The binder covers a patch of strands and loops on a bacterial target called Major exported protein. The surface is chemically mixed, with leucine and valine side chains lying among glutamines, histidines and a few charged groups.

Target sequence: MAVDMYLELDGVQGESAIKTNAIDIESWSFGMHQQGTGHVATGSGAGKVQVQDISIMKHSDKSTPTLMLKLCKGDHIAKGKIVVRKAGGQKPIEYIVVDMEHILITNFQTSGSNAGDLVSESLTLNFAKFKVAYTPQKAEGSGSGKNEMGWDVAKNVTA

Starting sequence of the 81-residue helical minibinder: DEARRRARASLRQLIEMARALPERDDPEVRRAIAALERERRGGLRAVRILRANAILRRKSADEELHDLAQEIRGMIHELIQ

Co-folded model of the target and the binder:
């Protein structure tokens, strides 16, 4: 199954052919971890969930200088969204949607080579809150069978 | 204010934990500790703290350090809201 993936960030314009002003992305990764034995060493209860920054791989586009400046200035980005949608068909299904709030860009790398056509870049996003939505591939009609969660990392509670 | 004072105290604790780690001599860990110390004494610049925080979480398996790092992440986001 082929998918299209793009990133939207408030105040940042990209060159996506799929979603106007979005940033086409090559890959993303996101993880979280809960220590089941968090009270072993210190007597504390179960540890807080450890939520990773989201890592993004992309090619250079018009968003590149904007992202660099936001990192340099430590600018807050109010909201962001990663969309993974099924490619093709009459109406693409937004298969996975990751929403983020209160975002800071914490790392940015750009790497050129005389062997390639495109400049590869990576960035990491730290956020205060996030939501993940999954829409089943067999669902007919918008939103049917959608499953979602949200988490406030700062307060360690459901969002 | 009190929120900034709490953040500085938590940063001091994280720095102490990081200096006691087996990984303390790793160049990235040394750099992260230096960055956290600079921000603890200075302006508590969010990007710098969060980046150093992520390095420590990646380089160490210490669960208490991970918990404190995640708590500090929350404190920093509260300060910049």
């Amino acid at each position: 199954m082929a998918v299209d993936m793009y990133l939207e960030l408030d105040g940042v314009q990209g060159e996506s052919a799929i979603k106007t002003n979005a940033i086409d992305i090559e890959s993303w990764s996101f993880g979280m971890h809960q220590q089941g034995t968090g009270h072993v060493a210190t007597g504390s209860g179960a540890g807080k969930v450890q939520v990773q920054d989201i890592s993004i791989m992309k090619h250079s586009d018009k968003s590149t200088p904007t992202l660099m400046l936001k990192l340099c200035k430590g600018d807050h980005i109010a909201k962001g969204k990663i969309v993974v949608r099924k490619a093709g068909g009459q109406k693409p299904i937004e298969y996975i949607v990751v929403d983020m709030e209160h975002i800071l860009i914490t790392n940015f790398q750009t790497s050129g080579s005389n062997a390639g056509d495109l400049v590869s870049e990576s960035l990491t996003l730290n956020f205060a809150k996030f939501k993940v939505a999954y829409t089943p591939q067999k669902a007919e009609g918008s939103g049917s069978g959608k499953n979602e969660m949200g988490w406030d990392v700062a307060k360690n509670v459901t969002a | 204010d009190e929120a900034r004072r709490r953040a500085r105290a938590s940063l001091r604790q994280l720095i102490e934990m990081a200096r006691a780690l087996p990984e303390r001599d790793d160049p990235e860990v040394r750099r992260a500790i230096a960055a956290l110390e600079r921000e603890r004494r200075g302006g508590l610049r969010a990007v710098r703290i969060l980046r150093a925080n992520a390095i420590l979480r990646r380089k160490s398996a210490d669960e208490e350090l991970h918990d404190l790092a995640q708590e500090i992440r929350g404190m920093i986001h509260e300060l910049i809201q």

Every structure and outcome here is computed, and none has been confirmed by experiment. Each mutant carries substitutions in the binder and is compared with the incumbent, the best design so far. The first incumbent is the starting design, which cannot be placed reliably on the target.

## Mutant 1

Ala46 to Gly in helix 3 and Gly74 to Glu in helix 4 give a mutant that is inferior by the score. Glycine tends to loosen a helix, but there are no dependable contacts to explain the result.

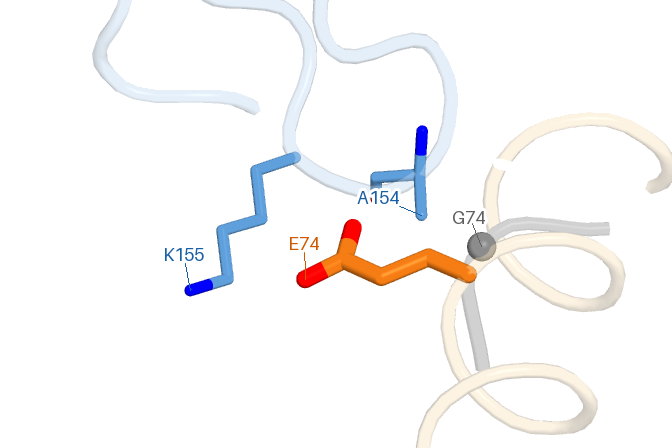
Gly74 to Glu near target Ala154 and Lys155, with the old residue in gray, the new one in orange and the target's residues in blue. Throughout, dashed lines are the polar contacts of just the one model drawn; the text counts only contacts that most of the models share.

## Mutant 2

Asp67 to Leu and Glu71 to Met, both in helix 4, are predicted to destabilize the complex. Two acidic side chains become hydrophobic, and the binder's placement stays uncertain.

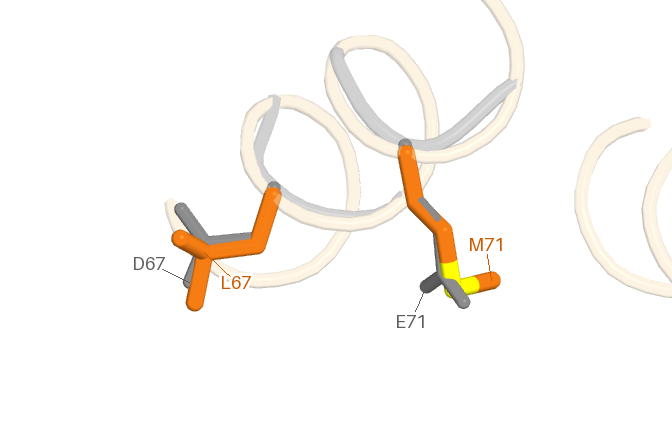
Asp67 to Leu and Glu71 to Met, with the old binder laid onto the new pose and no target residue close enough to draw.

## Mutant 3

Pairing Leu50 to Trp in helix 3 with His77 to Asn in helix 4 proves inferior by the score. One position gains a bulky ring and the other loses a smaller one, with no clear binding mode emerging.

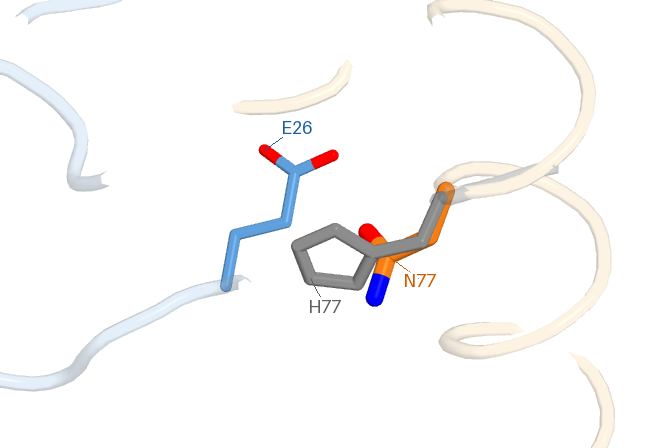
His77 to Asn near target Glu26, with the old binder superposed on the new pose.

## Mutant 4

Helix 4 takes Glu64 to Arg and Gln70 to Pro, and the complex is predicted to be less stable. Proline lacks the backbone hydrogen that helical bonding needs, a plausible cause that these uncertain structures cannot confirm.

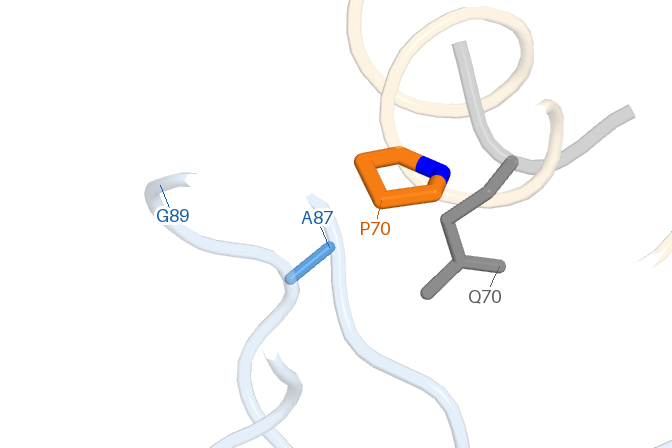
Gln70 to Pro near target Ala87 and Gly89, with the old binder aligned to the new pose.

## Mutant 5

Leu50 to Phe and Arg57 to Ile leave the score about level. Making helix 3 more hydrophobic in this way does not settle where the binder sits, and the starting design is kept.

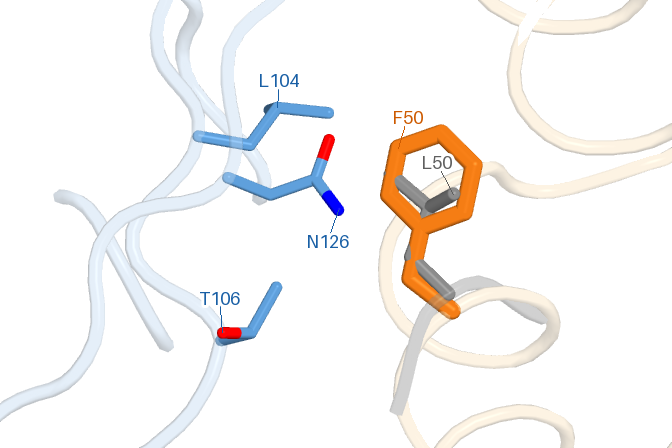
Leu50 to Phe beside target Leu104, Thr106 and Asn126.

## Mutant 6

With His77 to Leu and Ile80 to Asn, the design is inferior by the score. Polar and hydrophobic character trade places near the end of helix 4, but the pose is too doubtful to interpret.

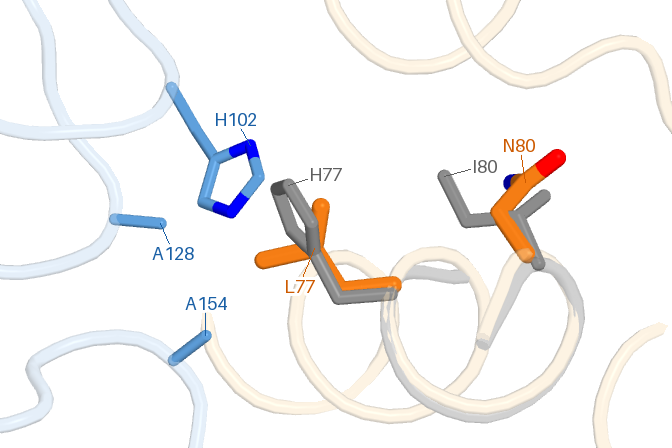
His77 to Leu and Ile80 to Asn near target His102, Ala128 and Ala154, with the old binder overlaid on the new pose.

## Mutant 7

Arg57 to Tyr in helix 3, together with Glu71 to Met in helix 4, is predicted to destabilize the complex. Each helix gives up a charge, and no trustworthy interface appears.

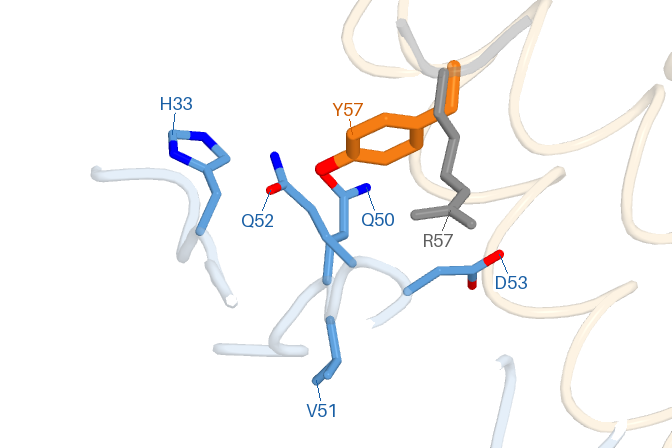
Arg57 to Tyr among target His33, Gln50, Val51, Gln52 and Asp53.

## Mutant 8

Leu50 to Trp and Arg73 to Trp come out inferior by the score. These large rings offer extra packing surface on helices 3 and 4, yet the binder still has no definite position.

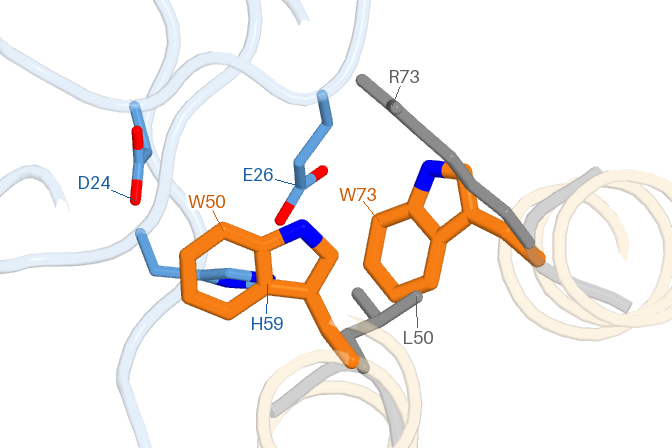
Leu50 to Trp and Arg73 to Trp near target Asp24, Glu26 and His59, with the old binder superposed on the new pose.

## Mutant 9

Arg73 to Glu and Gly74 to Lys are predicted to destabilize the complex. They reverse one charge on helix 4 and add another next door, with no reliable partner in view for either.

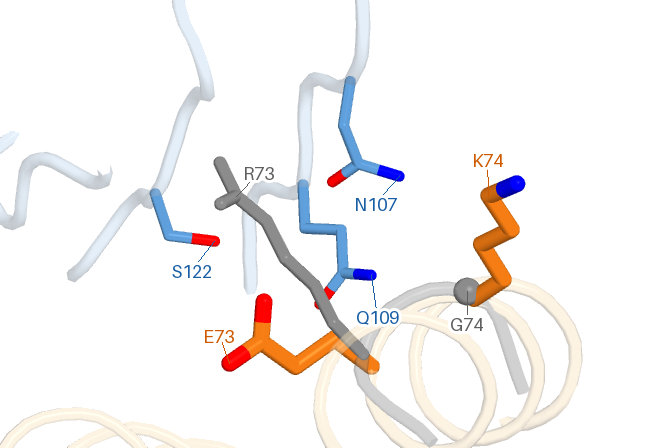
Arg73 to Glu and Gly74 to Lys near target Asn107, Gln109 and Ser122, with the old binder aligned to the new pose.

## Mutant 10

His66 to Lys in helix 4 and Gln81 to Ser at the chain's end are predicted to stabilize the complex greatly. The binder now has a well-defined pose. Its Lys66 rests against target Gln50 and hydrogen bonds to it through the binder's backbone, while Ser81 touches target His102.

A flexible lysine and a compact serine may fit these target loops more easily than their predecessors. A backbone bond does not require lysine, though, and neither substitution is tested alone. Both pass into the new incumbent.

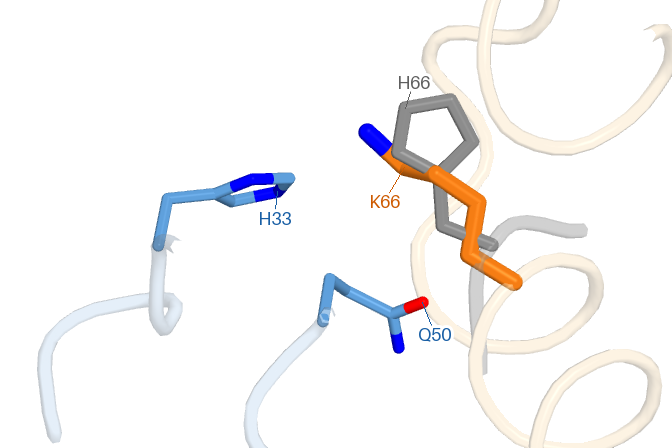
His66 to Lys beside target His33 and Gln50.

## Mutant 11

Val47 to Met in helix 3 and Glu71 to Met in helix 4 are far inferior by the score. In the incumbent, Val47 nestles against target Gly74, and Glu71 forms a salt bridge with target Lys48. Methionine may be too long for the first site and cannot supply the charge for the second. The mutant no longer docks convincingly.

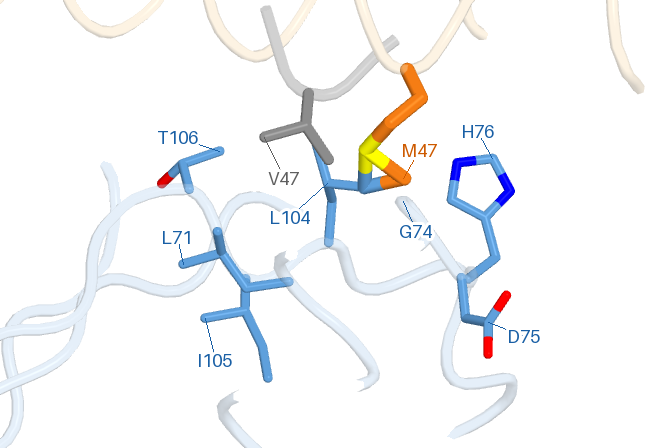
Val47 to Met near target Leu71, Gly74, His76 and Leu104.

## Mutant 12

Gln70 to Asn and Glu71 to Lys, neighbors in helix 4, are predicted to destabilize the complex severely. The incumbent's Gln70 hydrogen bonds to the backbone of target Val49 and lies against target Gln50 and Val153. Asparagine, one carbon shorter, may not reach, while Lys71 would face the like charge of target Lys48. Either could explain why the pose becomes uncertain.

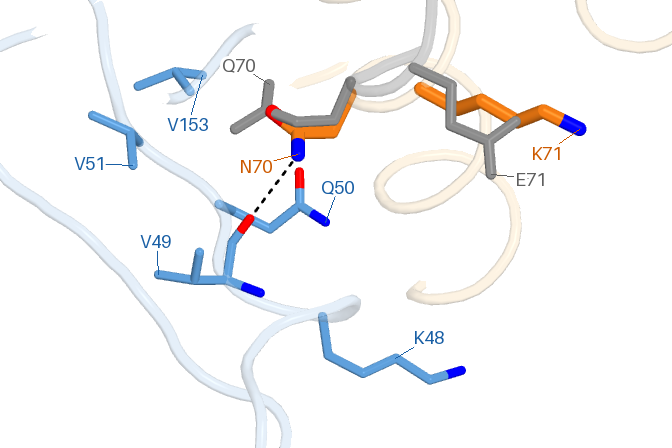
Gln70 to Asn and Glu71 to Lys among target Lys48, Val49, Gln50, Val51 and Val153.

## Mutant 13

Ala54 to Ser in helix 3 and Glu63 to Tyr in helix 4 are superior by the score. Where Ala54 only grazes target Asp53, the serine hydroxyl hydrogen bonds to both Asp53 and Asn126 of the target. Tyr63 leans on target Gln35 as the glutamate does, but offers a broad, uncharged ring. The gain could come from either site, and this mutant becomes the incumbent.

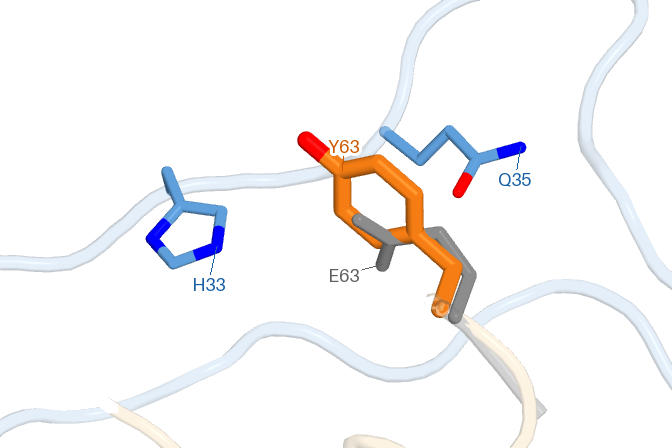
Glu63 to Tyr beside target His33 and Gln35.

## Mutant 14

Combining Tyr63 to Thr with Gln70 to Arg in helix 4 brings a large predicted destabilization. Threonine removes the ring that meets target Gln35, and arginine may be too long to reproduce glutamine's bond to the backbone of target Val49. The mutant cannot be placed with confidence, so its own contacts are unknown.

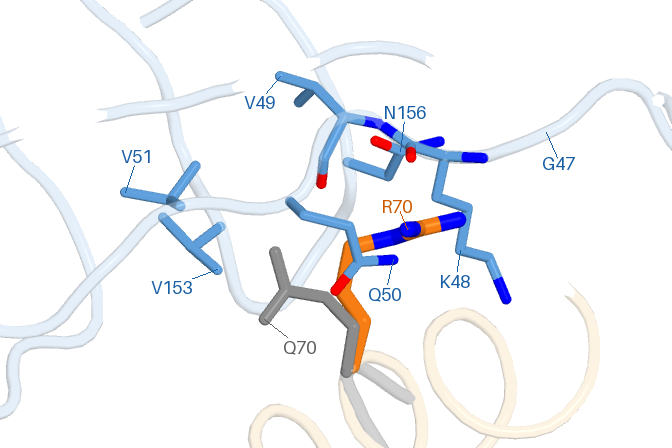
Gln70 to Arg near target Val49, Gln50 and Val153, with the mutant laid onto the earlier design's pose.

## Mutant 15

Arg51 to Trp in helix 3 and Asp67 to Asn in helix 4 are predicted to stabilize the complex, and both are carried forward. The contacts do not explain why. Trp51 only brushes target Thr106, which the arginine contacts more fully. Asn67 keeps the aspartate's hydrogen bond to target Gln50 but loses the one to the backbone of target Lys48.

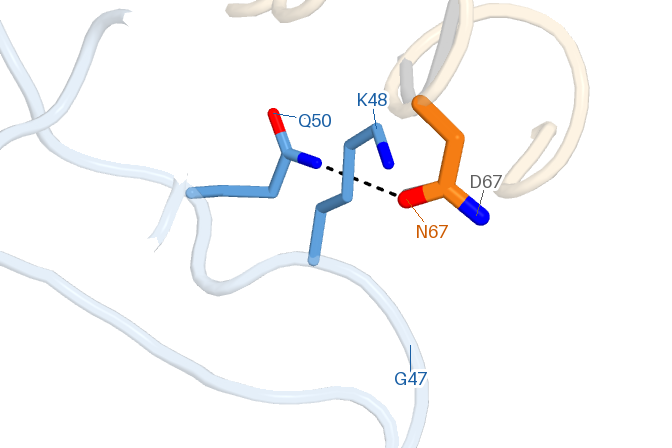
Asp67 to Asn beside target Gly47, Lys48 and Gln50.

## Mutant 16

Asn67 to Ala and His77 to Tyr, both in helix 4, make a design far inferior by the score. Alanine gives up the hydrogen bond to target Gln50. The incumbent's His77 bonds to target Asn126 and to both the side chain and backbone of target His102. Tyrosine adds bonds to the target backbone at Asn126 and Phe127, but drops the one to the His102 side chain.

Elsewhere, binder Trp51 settles against target Thr106, while Gln70, Ile80 and Ser81 lose their packing with target Val153, Leu104 and His102, respectively. The larger ring may be nudging the helix out of place.

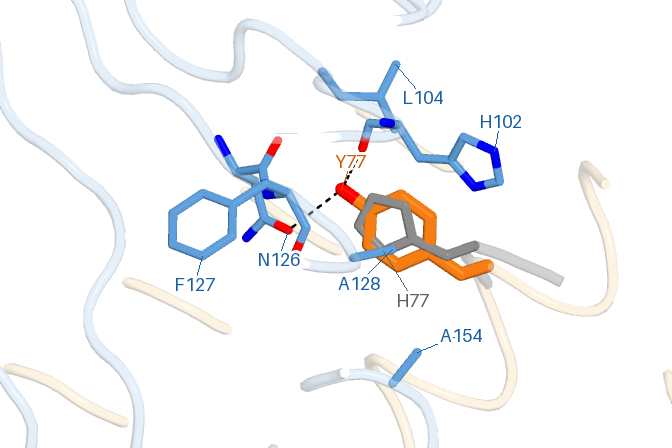
His77 to Tyr among target His102, Leu104, Asn126, Phe127, Ala128 and Ala154.

## Mutant 17

Tyr63 to Arg, paired with His77 to Tyr, is predicted to destabilize the complex sharply. Arg63 still meets target Gln35 but loses the tyrosine's hydrogen bond and packing with target His33. Tyr77 touches more of the target than histidine does, yet no longer bonds to target His102.

Along the same helix, Asn67 loses its bond to target Gln50, and Gln70 and Ile80 part from target Val153 and His102. Two setbacks now cast suspicion on Tyr77, although neither isolates it.

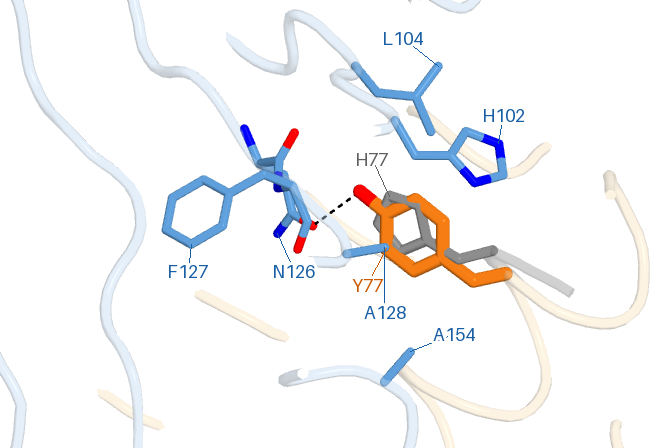
His77 to Tyr in this mutant, near target His102, Leu104, Asn126 and Phe127.

## Mutant 18

Tyr63 to Gln and Asn67 to Trp in helix 4 are far inferior by the score. Gln63 keeps contact with target Gln35 but not His33. Trp67 spreads over the target loop from Gly47 to Gln50, without asparagine's hydrogen bond.

Farther away, binder Ser54 loses its bond to target Asn126, Gln70 leaves target Val153, and His77 loses its bond to the backbone of target His102. The new packing seems a poor trade for that fit.

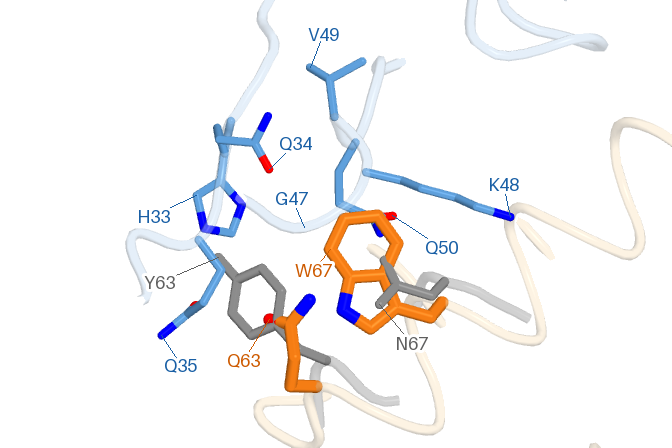
Tyr63 to Gln and Asn67 to Trp near target His33, Gln35, Lys48 and Gln50.

## What this target wants

The best design is mutant 15, far superior to the start by the score and with a confidently predicted interface. It carries Arg51 to Trp, Ala54 to Ser, Glu63 to Tyr, His66 to Lys, Asp67 to Asn and Gln81 to Ser.

Final sequence: DEARRRARASLRQLIEMARALPERDDPEVRRAIAALERERRGGLRAVRILWANSILRRKSADYELKNLAQEIRGMIHELIS

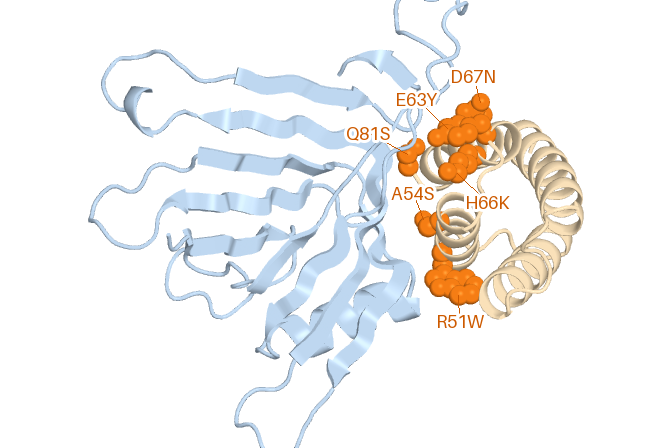
The final complex, with the target in pale blue, the binder in pale orange and side chains that differ from the start as orange spheres.

The predictions favor a largely polar interface led by binder helix 4. That means an aromatic hydrogen bonder at 63 for target His33 and Gln35, lysine at 66 and a small amide at 67 for target Gln50, glutamine at 70 to reach the target's Val49 backbone, and an acid at 71 beside target Lys48. Histidine at 77 links target His102 and Asn126, with a small serine at 81 nearby.

Binder Arg57 and Arg73, both present from the start, form salt bridges with target Asp53, which also accepts a hydrogen bond from Ser54. Hydrophobic support comes from binder Leu50 and Ile80 on target Leu104, and from Val47 on target Gly74.

Because the substitutions come in pairs, preferences at single positions remain inferences. With that caution, the predictions disfavor removing the ring at 63 or the acid at 71, changing the reach at 70, giving up the hydrogen bond at 67, and enlarging 47 or 77. They favor side chains sized to preserve the hydrogen bond network, even when a bigger one would touch more of the target.